Designing a nanobody against UPF0235 protein Mal48_04960

A binder at this site must cover greasy side chains on exposed beta strands while satisfying the charges and backbone polar groups beside them. The target is UPF0235 protein Mal48_04960 from Planctomycetota, and the binder is a 124-residue nanobody. Nothing here has been assayed: the structures and all changes in binding are a model's predictions.

Target sequence: MTLNIQTHENDALLLPIQALPGSRRNGIIGEHDGHLKVAVTQVPEKGKANKAIIKLLSKELQLSKSQLMIVSGETNSRKKLRITGISSEQLLERLKKFLNR

Starting nanobody: EVQLVESGGGLVQPGGSLRLSCAASGFDFEFYYMSWVRQAPGKGLEWVAVINVDSDYIDYVDSVKGRFTISRDNAKKSLYLQMNSLRAEDTAVYYCARNQGRQDDDYYRNFDVRGQGTLVTVSS

In silico complex, binder last:
């Protein structure tokens, strides 16, 4: 369990994500190679999967959608998500139940 | 304090080229989409181009595709716009802008902070 969360002086976080679009179910399914694995049922076209990832993470992490933005890898399975308004420690605490399974 | 400082504008003839620069400070530049927006005389703001943090997503308004190139240097916290084949309708104040929008079809083209702008005049 070693997510490669990046922080800088202004308290934004970068969370690496491995997306699994077109899955049978939505869910945070674990960690791989420093990336949070996120499954969504939406197909990987015209931002549908990205929108579903934001919706899922907003719900599961109890963050507003405005706190979450995909800033890299918009068309790739490996993405970076910028998160604001939460510390890395708080984020890891909210993710703990998905990473220790 | 967030600061964006544009430079490189000037007077150029149709068909000419200019390169705009933007120096960023006071925020984690490498964590944000960046955009160029422009305002022609008597007009509203028009989005021109956007680039993501790793430069692996870039988009332009149709009127500048093939003529303008957006780029960034995260180590220098700088954003650039190479403008080629300039036309009279490209005359505008050009602003460097930071994007803070949500992830849906058009949100990454919206911005929350911009600089003071640099004037580009294309005239014969």
């Amino acid at each position: 369990m070693t997510l490669n969360i990046q922080t800088h002086e202004n308290d934004a976080l970068l969370l690496p994500i491995q997306a699994l679009p077109g899955s049978r179910r939505n869910g945070i399914i674990g960690e791989h190679d420093g990336h949070l694995k996120v499954a969504v049922t939406q197909v990987p076209e015209k931002g549908k999967a990205n929108k579903a990832i934001i919706k899922l993470l907003s719900k599961e992490l109890q963050l507003s959608k405005s706190q979450l933005m995909i800033v890299s890898g918009e068309t790739n399975s490996r993405k970076k998500l910028r998160i604001t308004g939460i510390s890395s420690e708080q984020l890891l605490e909210r993710l703990k139940k998905f990473l220790n399974r | 304090e967030v600061q964006l400082v544009e430079s490189g504008g000037g007077l150029v003839q149709p068909g000419g080229s200019l390169r705009l620069s933007c120096a960023a400070s006071g925020f984690d530049f490498e964590f944000y989409y960046m955009s160029w927006v422009r305002q022609a005389p008597g007009k509203g703001l028009e989005w021109v181009a956007v680039i993501n943090v790793d430069s692996d997503y870039i988009d332009y308004v149709d009127s500048v595709k093939g003529r303008f190139t957006i780029s960034r240097d995260n180590a220098k916290k700088s954003l650039y716009l190479q403008m080629n084949s300039l036309r009279a309708e490209d005359t505008a104040v050009y602003y460097c802008a930071r994007n803070q929008g949500r992830q849906d079809d058009d949100y990454y083209r919206n911005f929350d902070v911009r600089g003071q702008g640099t004037l580009v005049t294309v005239s014969s």

Each trial is compared with the baseline, the best design so far. Numbering runs sequentially along each chain, without an antibody scheme. Residues belong to the nanobody unless marked as the target's.

1. Q: In the CDR3 loop, Gln103 lies against target Ile54, Met69 and Ile70, hydrogen-bonding to the last one's backbone. What does leucine in place of Gln103 do? A: Computed binding holds about level, and glutamine stays. Leucine only grazes target Asn50 and Glu74, but Arg102 now meets target Met69, perhaps compensating.

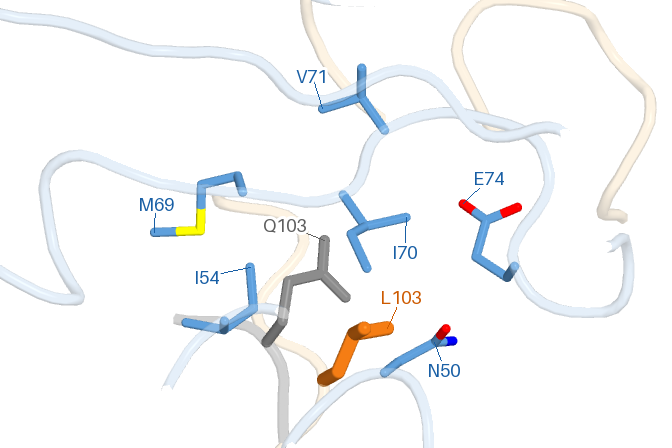
Leucine (orange) in place of Gln103 (gray), with target residues including Ile54, Met69 and Ile70 in blue. Throughout, dashed lines are the polar contacts of just the one model drawn; the text follows the consensus of the predictions, so the two can differ.

2. Q: Phe31 in CDR1 nestles among target Gln6, His8, Ala12, Leu13, Leu14 and Arg82, with a backbone hydrogen bond to that arginine. How does tryptophan in place of Phe31 fare? A: Computed binding goes down. The model cannot place this variant reliably, so crowding by the larger ring is only a guess.

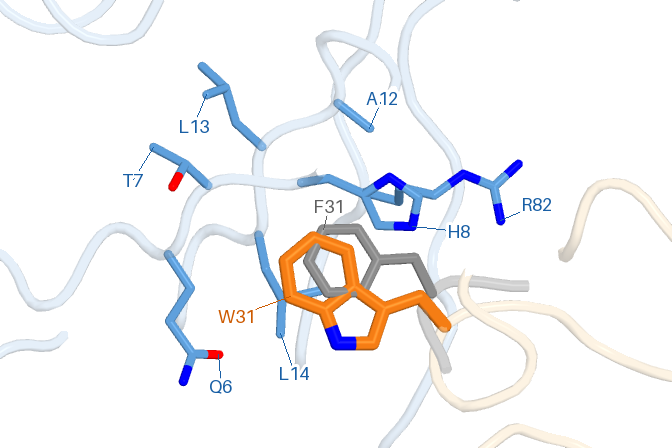
Tryptophan in place of Phe31, with target His8, Leu14 and Arg82.

3. Q: Asn52 in CDR2 touches and hydrogen-bonds to target Glu74. What follows from glutamine in place of Asn52? A: Computed binding goes up, making this the baseline. Glutamine keeps that bond, rests against target Val71 and Ser72, and bonds to the backbone of target Gly73 and Glu74. Its extra methylene probably supplies the reach. Nearby, Tyr57 gains contact with target Thr75, while Tyr33 loses its bond to target Glu74.

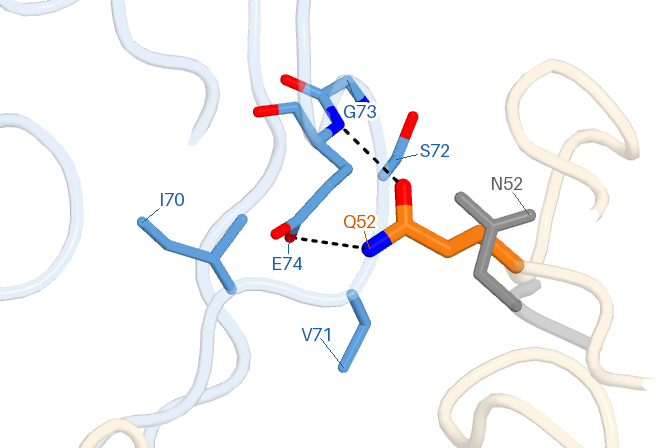
Glutamine in place of Asn52, with target Val71 through Glu74.

4. Q: On this baseline, Phe31 retains its partners except target Gln6. What does tryptophan in place of Phe31 do now? A: Computed binding goes down sharply, again without a dependable structure. The two results suggest that this patch suits the smaller ring.

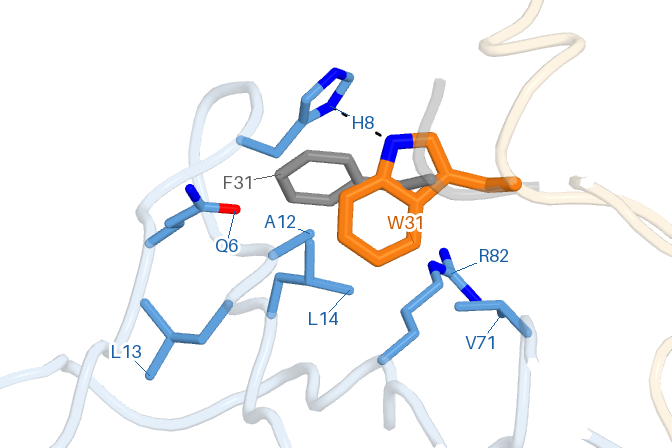
Tryptophan in place of Phe31, with target Ala12, Leu13 and Leu14.

5. Q: Val53 in CDR2 touches target Val71 and Ser72, pairing backbone to backbone with the former. What about isoleucine in place of Val53? A: Computed binding rises, and the substitution is kept. Isoleucine preserves those contacts and also reaches target Leu14, probably burying more nonpolar surface.

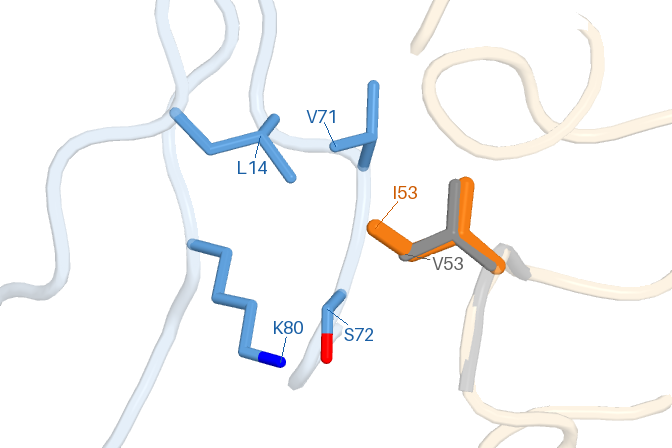
Isoleucine in place of Val53, with target Leu14, Val71 and Ser72.

6. Q: Ile53 now spans target Leu14, Val71 and Ser72. What happens with phenylalanine in place of Ile53? A: Computed binding falls steeply. No trustworthy arrangement emerges, though a rigid ring may be too bulky beside the paired backbones.

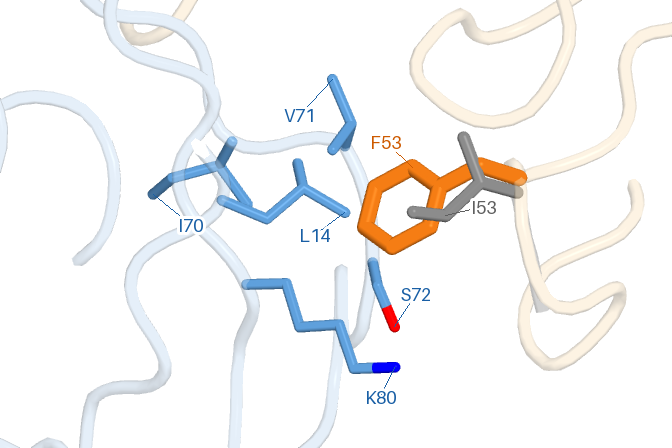
Phenylalanine in place of Ile53, laid onto the earlier design's pose, with target Leu14 and Val71.

7. Q: Tyr33 in CDR1 leans on target Met69 and Val71. How does tryptophan in place of Tyr33 compare? A: Computed binding goes down. Tryptophan touches target Val71 and Glu74 and bonds to the valine's backbone. Gln100 gains a hydrogen bond to target Arg82, but Asp56 loses one to target Ser72, so the bulk may disturb CDR2.

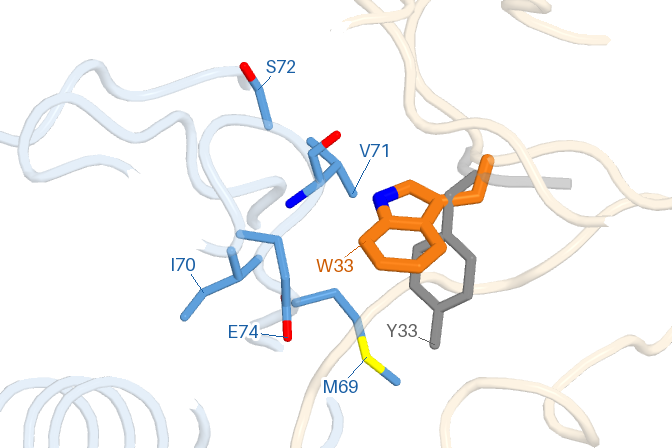
Tryptophan in place of Tyr33, with target Met69, Val71 and Glu74.

8. Q: Asp54 in CDR2 hydrogen-bonds to target Ser72 and forms a salt bridge with target Lys80. What comes of serine in place of Asp54? A: Computed binding goes far down. The variant's placement is uncertain, but short, neutral serine cannot form the salt bridge, a plausible cause.

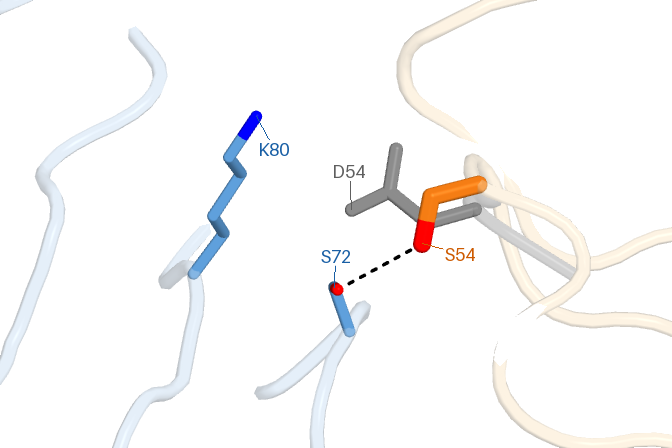
Serine in place of Asp54, with target Ser72 and Lys80.

9. Q: Asp56 in CDR2 hydrogen-bonds to target Ser72 and the backbone of target Gly73. What does asparagine in place of Asp56 bring? A: A large drop in computed binding. Asparagine holds no lasting target contact, and Asp54 loses its salt bridge to target Lys80. With size nearly unchanged, the carboxylate itself seems to matter.

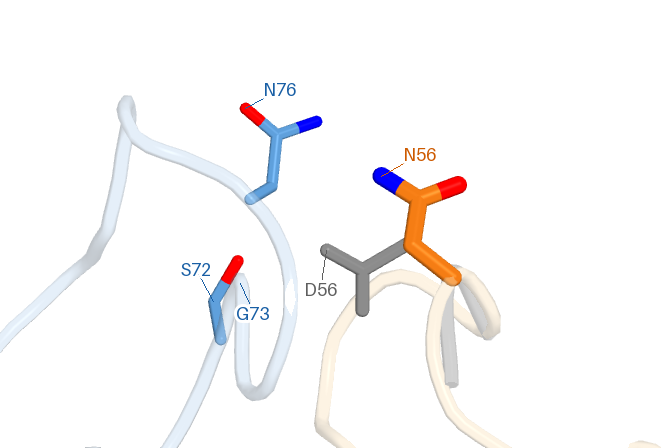
Asparagine in place of Asp56, with target Ser72, Gly73 and Asn76.

10. Q: Tyr33 still rests on target Met69 and Val71. How does isoleucine in place of Tyr33 fare? A: Computed binding goes up, and isoleucine joins the baseline. It touches only target Val71, while Tyr107 picks up target Met69. A compact side chain may let CDR3 settle closer.

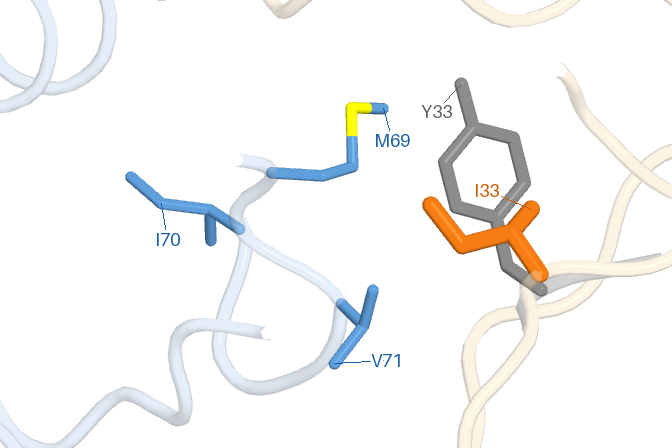
Isoleucine in place of Tyr33, with target Met69, Ile70 and Val71.

11. Q: Tyr107 in CDR3 touches target Met69 and hydrogen-bonds to target Glu74. What about serine in place of Tyr107? A: Computed binding is essentially unchanged, and tyrosine stays. Serine merely brushes the methionine, suggesting that tyrosine's contacts add little overall.

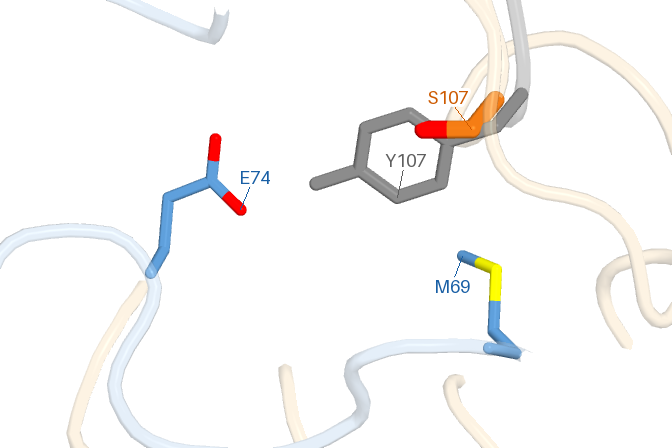
Serine in place of Tyr107, with target Met69 and Glu74.

12. Q: Asp28 in CDR1 touches and hydrogen-bonds to target His8 and Asn10, while Tyr57 in CDR2 covers target Glu74 and Thr75. What happens with glutamate in place of both Asp28 and Tyr57? A: The pair sends computed binding down. Glu28 still touches the histidine but loses the hydrogen bonds. Glu57 gains bonds to the target loop yet brings negative charge near target Glu74. Either substitution could be responsible.

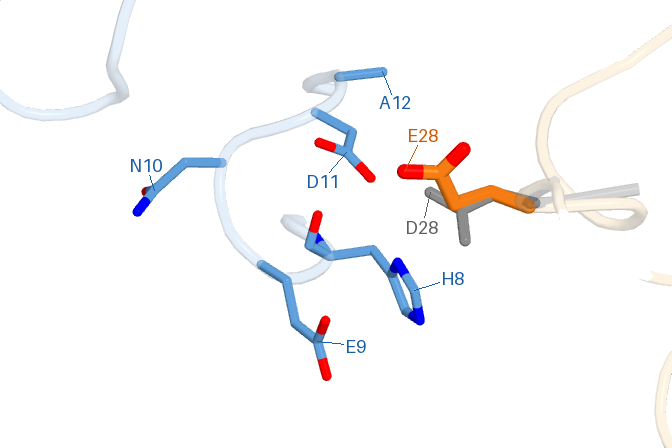
Glutamate in place of Asp28, with target His8, Glu9 and Asn10.

13. Q: Asp28 bonds to target His8 and Asn10, and Tyr107 meets target Met69 and Glu74. What do threonine in place of Asp28 and tryptophan in place of Tyr107 do together? A: Computed binding goes up, and both carry forward. Thr28 bonds to the same partners without a charge, though no longer to the asparagine's backbone. Trp107 lies against both its partners and keeps a bond to the glutamate. Less repulsion near target Glu9 or broader packing could explain the gain, but neither is isolated.

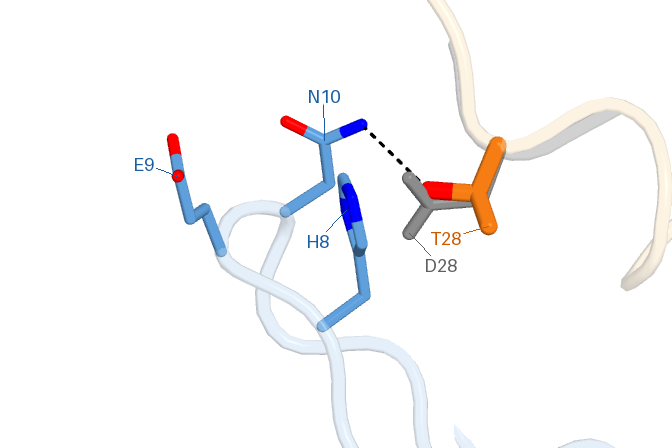
Threonine in place of Asp28, with target His8, Glu9 and Asn10.

14. Q: Tyr57 lies over target Glu74 and Thr75. What changes with phenylalanine in place of Tyr57? A: Computed binding stays about the same, so the baseline stands. The ring keeps both contacts, and the hydroxyl appears dispensable.

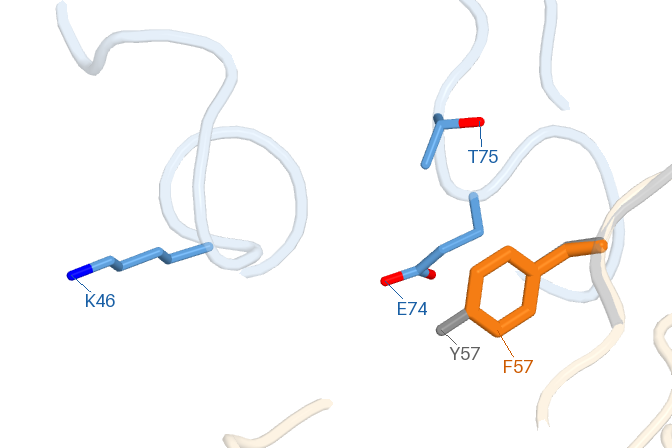
Phenylalanine in place of Tyr57, with target Lys46, Glu74 and Thr75.

15. Q: Ile33 touches target Val71, and Gln52 runs along target Val71 through Glu74. What follows from restoring tyrosine in place of Ile33 and asparagine in place of Gln52? A: Computed binding goes down a long way. Both restored residues bond to target Glu74, but position 52 loses its backbone partners and Asp56 loses its bonds to target Ser72 and Gly73. A looser hold on this loop is the likely cost, and the direction agrees with trials 3 and 10.

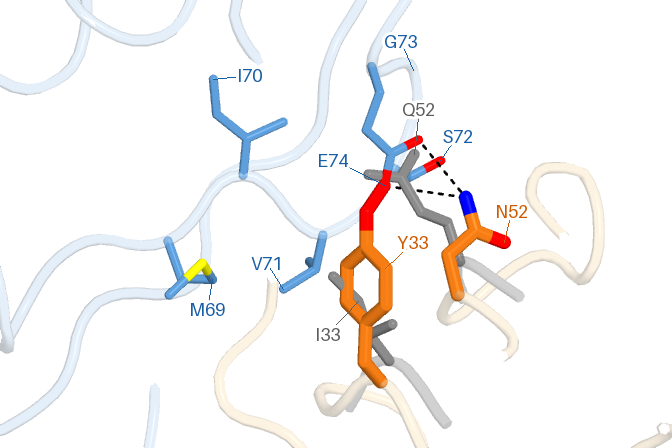
Tyrosine in place of Ile33 and asparagine in place of Gln52, with target Met69 through Glu74.

16. Q: Gln52 bonds to target Gly73 and Glu74, while Arg102 in CDR3 touches target Ser66 and the like-charged target Lys65. How do lysine in place of Gln52 and tryptophan in place of Arg102 fare? A: Together they bring computed binding down. Trp102 keeps both contacts. Lys52 forms a salt bridge with target Glu74 and bonds to the backbone of target Ile70, but gives up glutamine's bonds to the loop backbone. Phe31 also loses its bond to target Arg82. These losses may outweigh the better charge match, though the substitutions' effects cannot be separated.

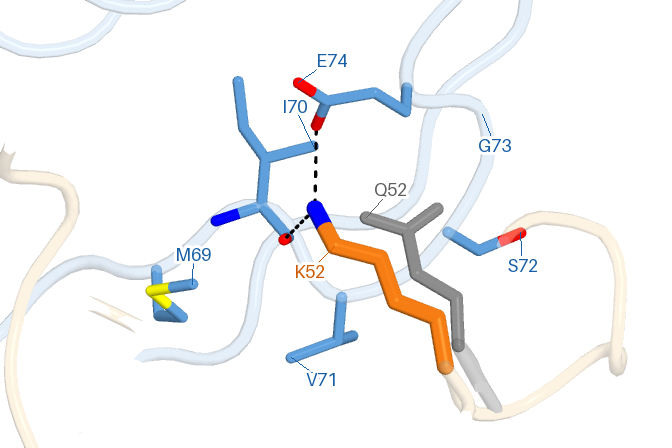
Lysine in place of Gln52, with target Ile70, Val71 and Glu74.

The best design comes from trial 13, with computed binding far above the start. It carries Thr28, Ile33, Gln52, Ile53 and Trp107, and the model is confident of its interface.

Final nanobody: EVQLVESGGGLVQPGGSLRLSCAASGFTFEFYIMSWVRQAPGKGLEWVAVIQIDSDYIDYVDSVKGRFTISRDNAKKSLYLQMNSLRAEDTAVYYCARNQGRQDDDWYRNFDVRGQGTLVTVSS

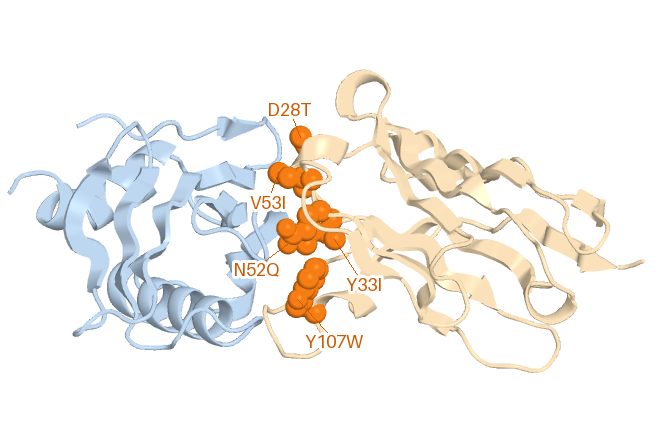
The final complex, with the target pale blue, the nanobody pale orange and side chains that differ from the start as orange spheres.

The predictions favor a binder whose CDR2 grips the target's strand and loop from Val71 to Glu74. That means glutamine at 52 to reach the backbone, isoleucine at 53 to meet target Leu14, and aspartates at 54 and 56 for target Ser72, Gly73 and Lys80. In CDR1, they favor phenylalanine at 31 and compact, nonpolar isoleucine at 33. Thr28 and Trp107 are supported only as a pair, while Phe57, Leu103 and Ser107 each make little difference.

The same predictions argue against larger rings at 31 and 33, phenylalanine at 53, and the neutral replacements tried at 54 and 56. They also disfavor glutamates at 28 and 57 together, and Lys52 combined with Trp102.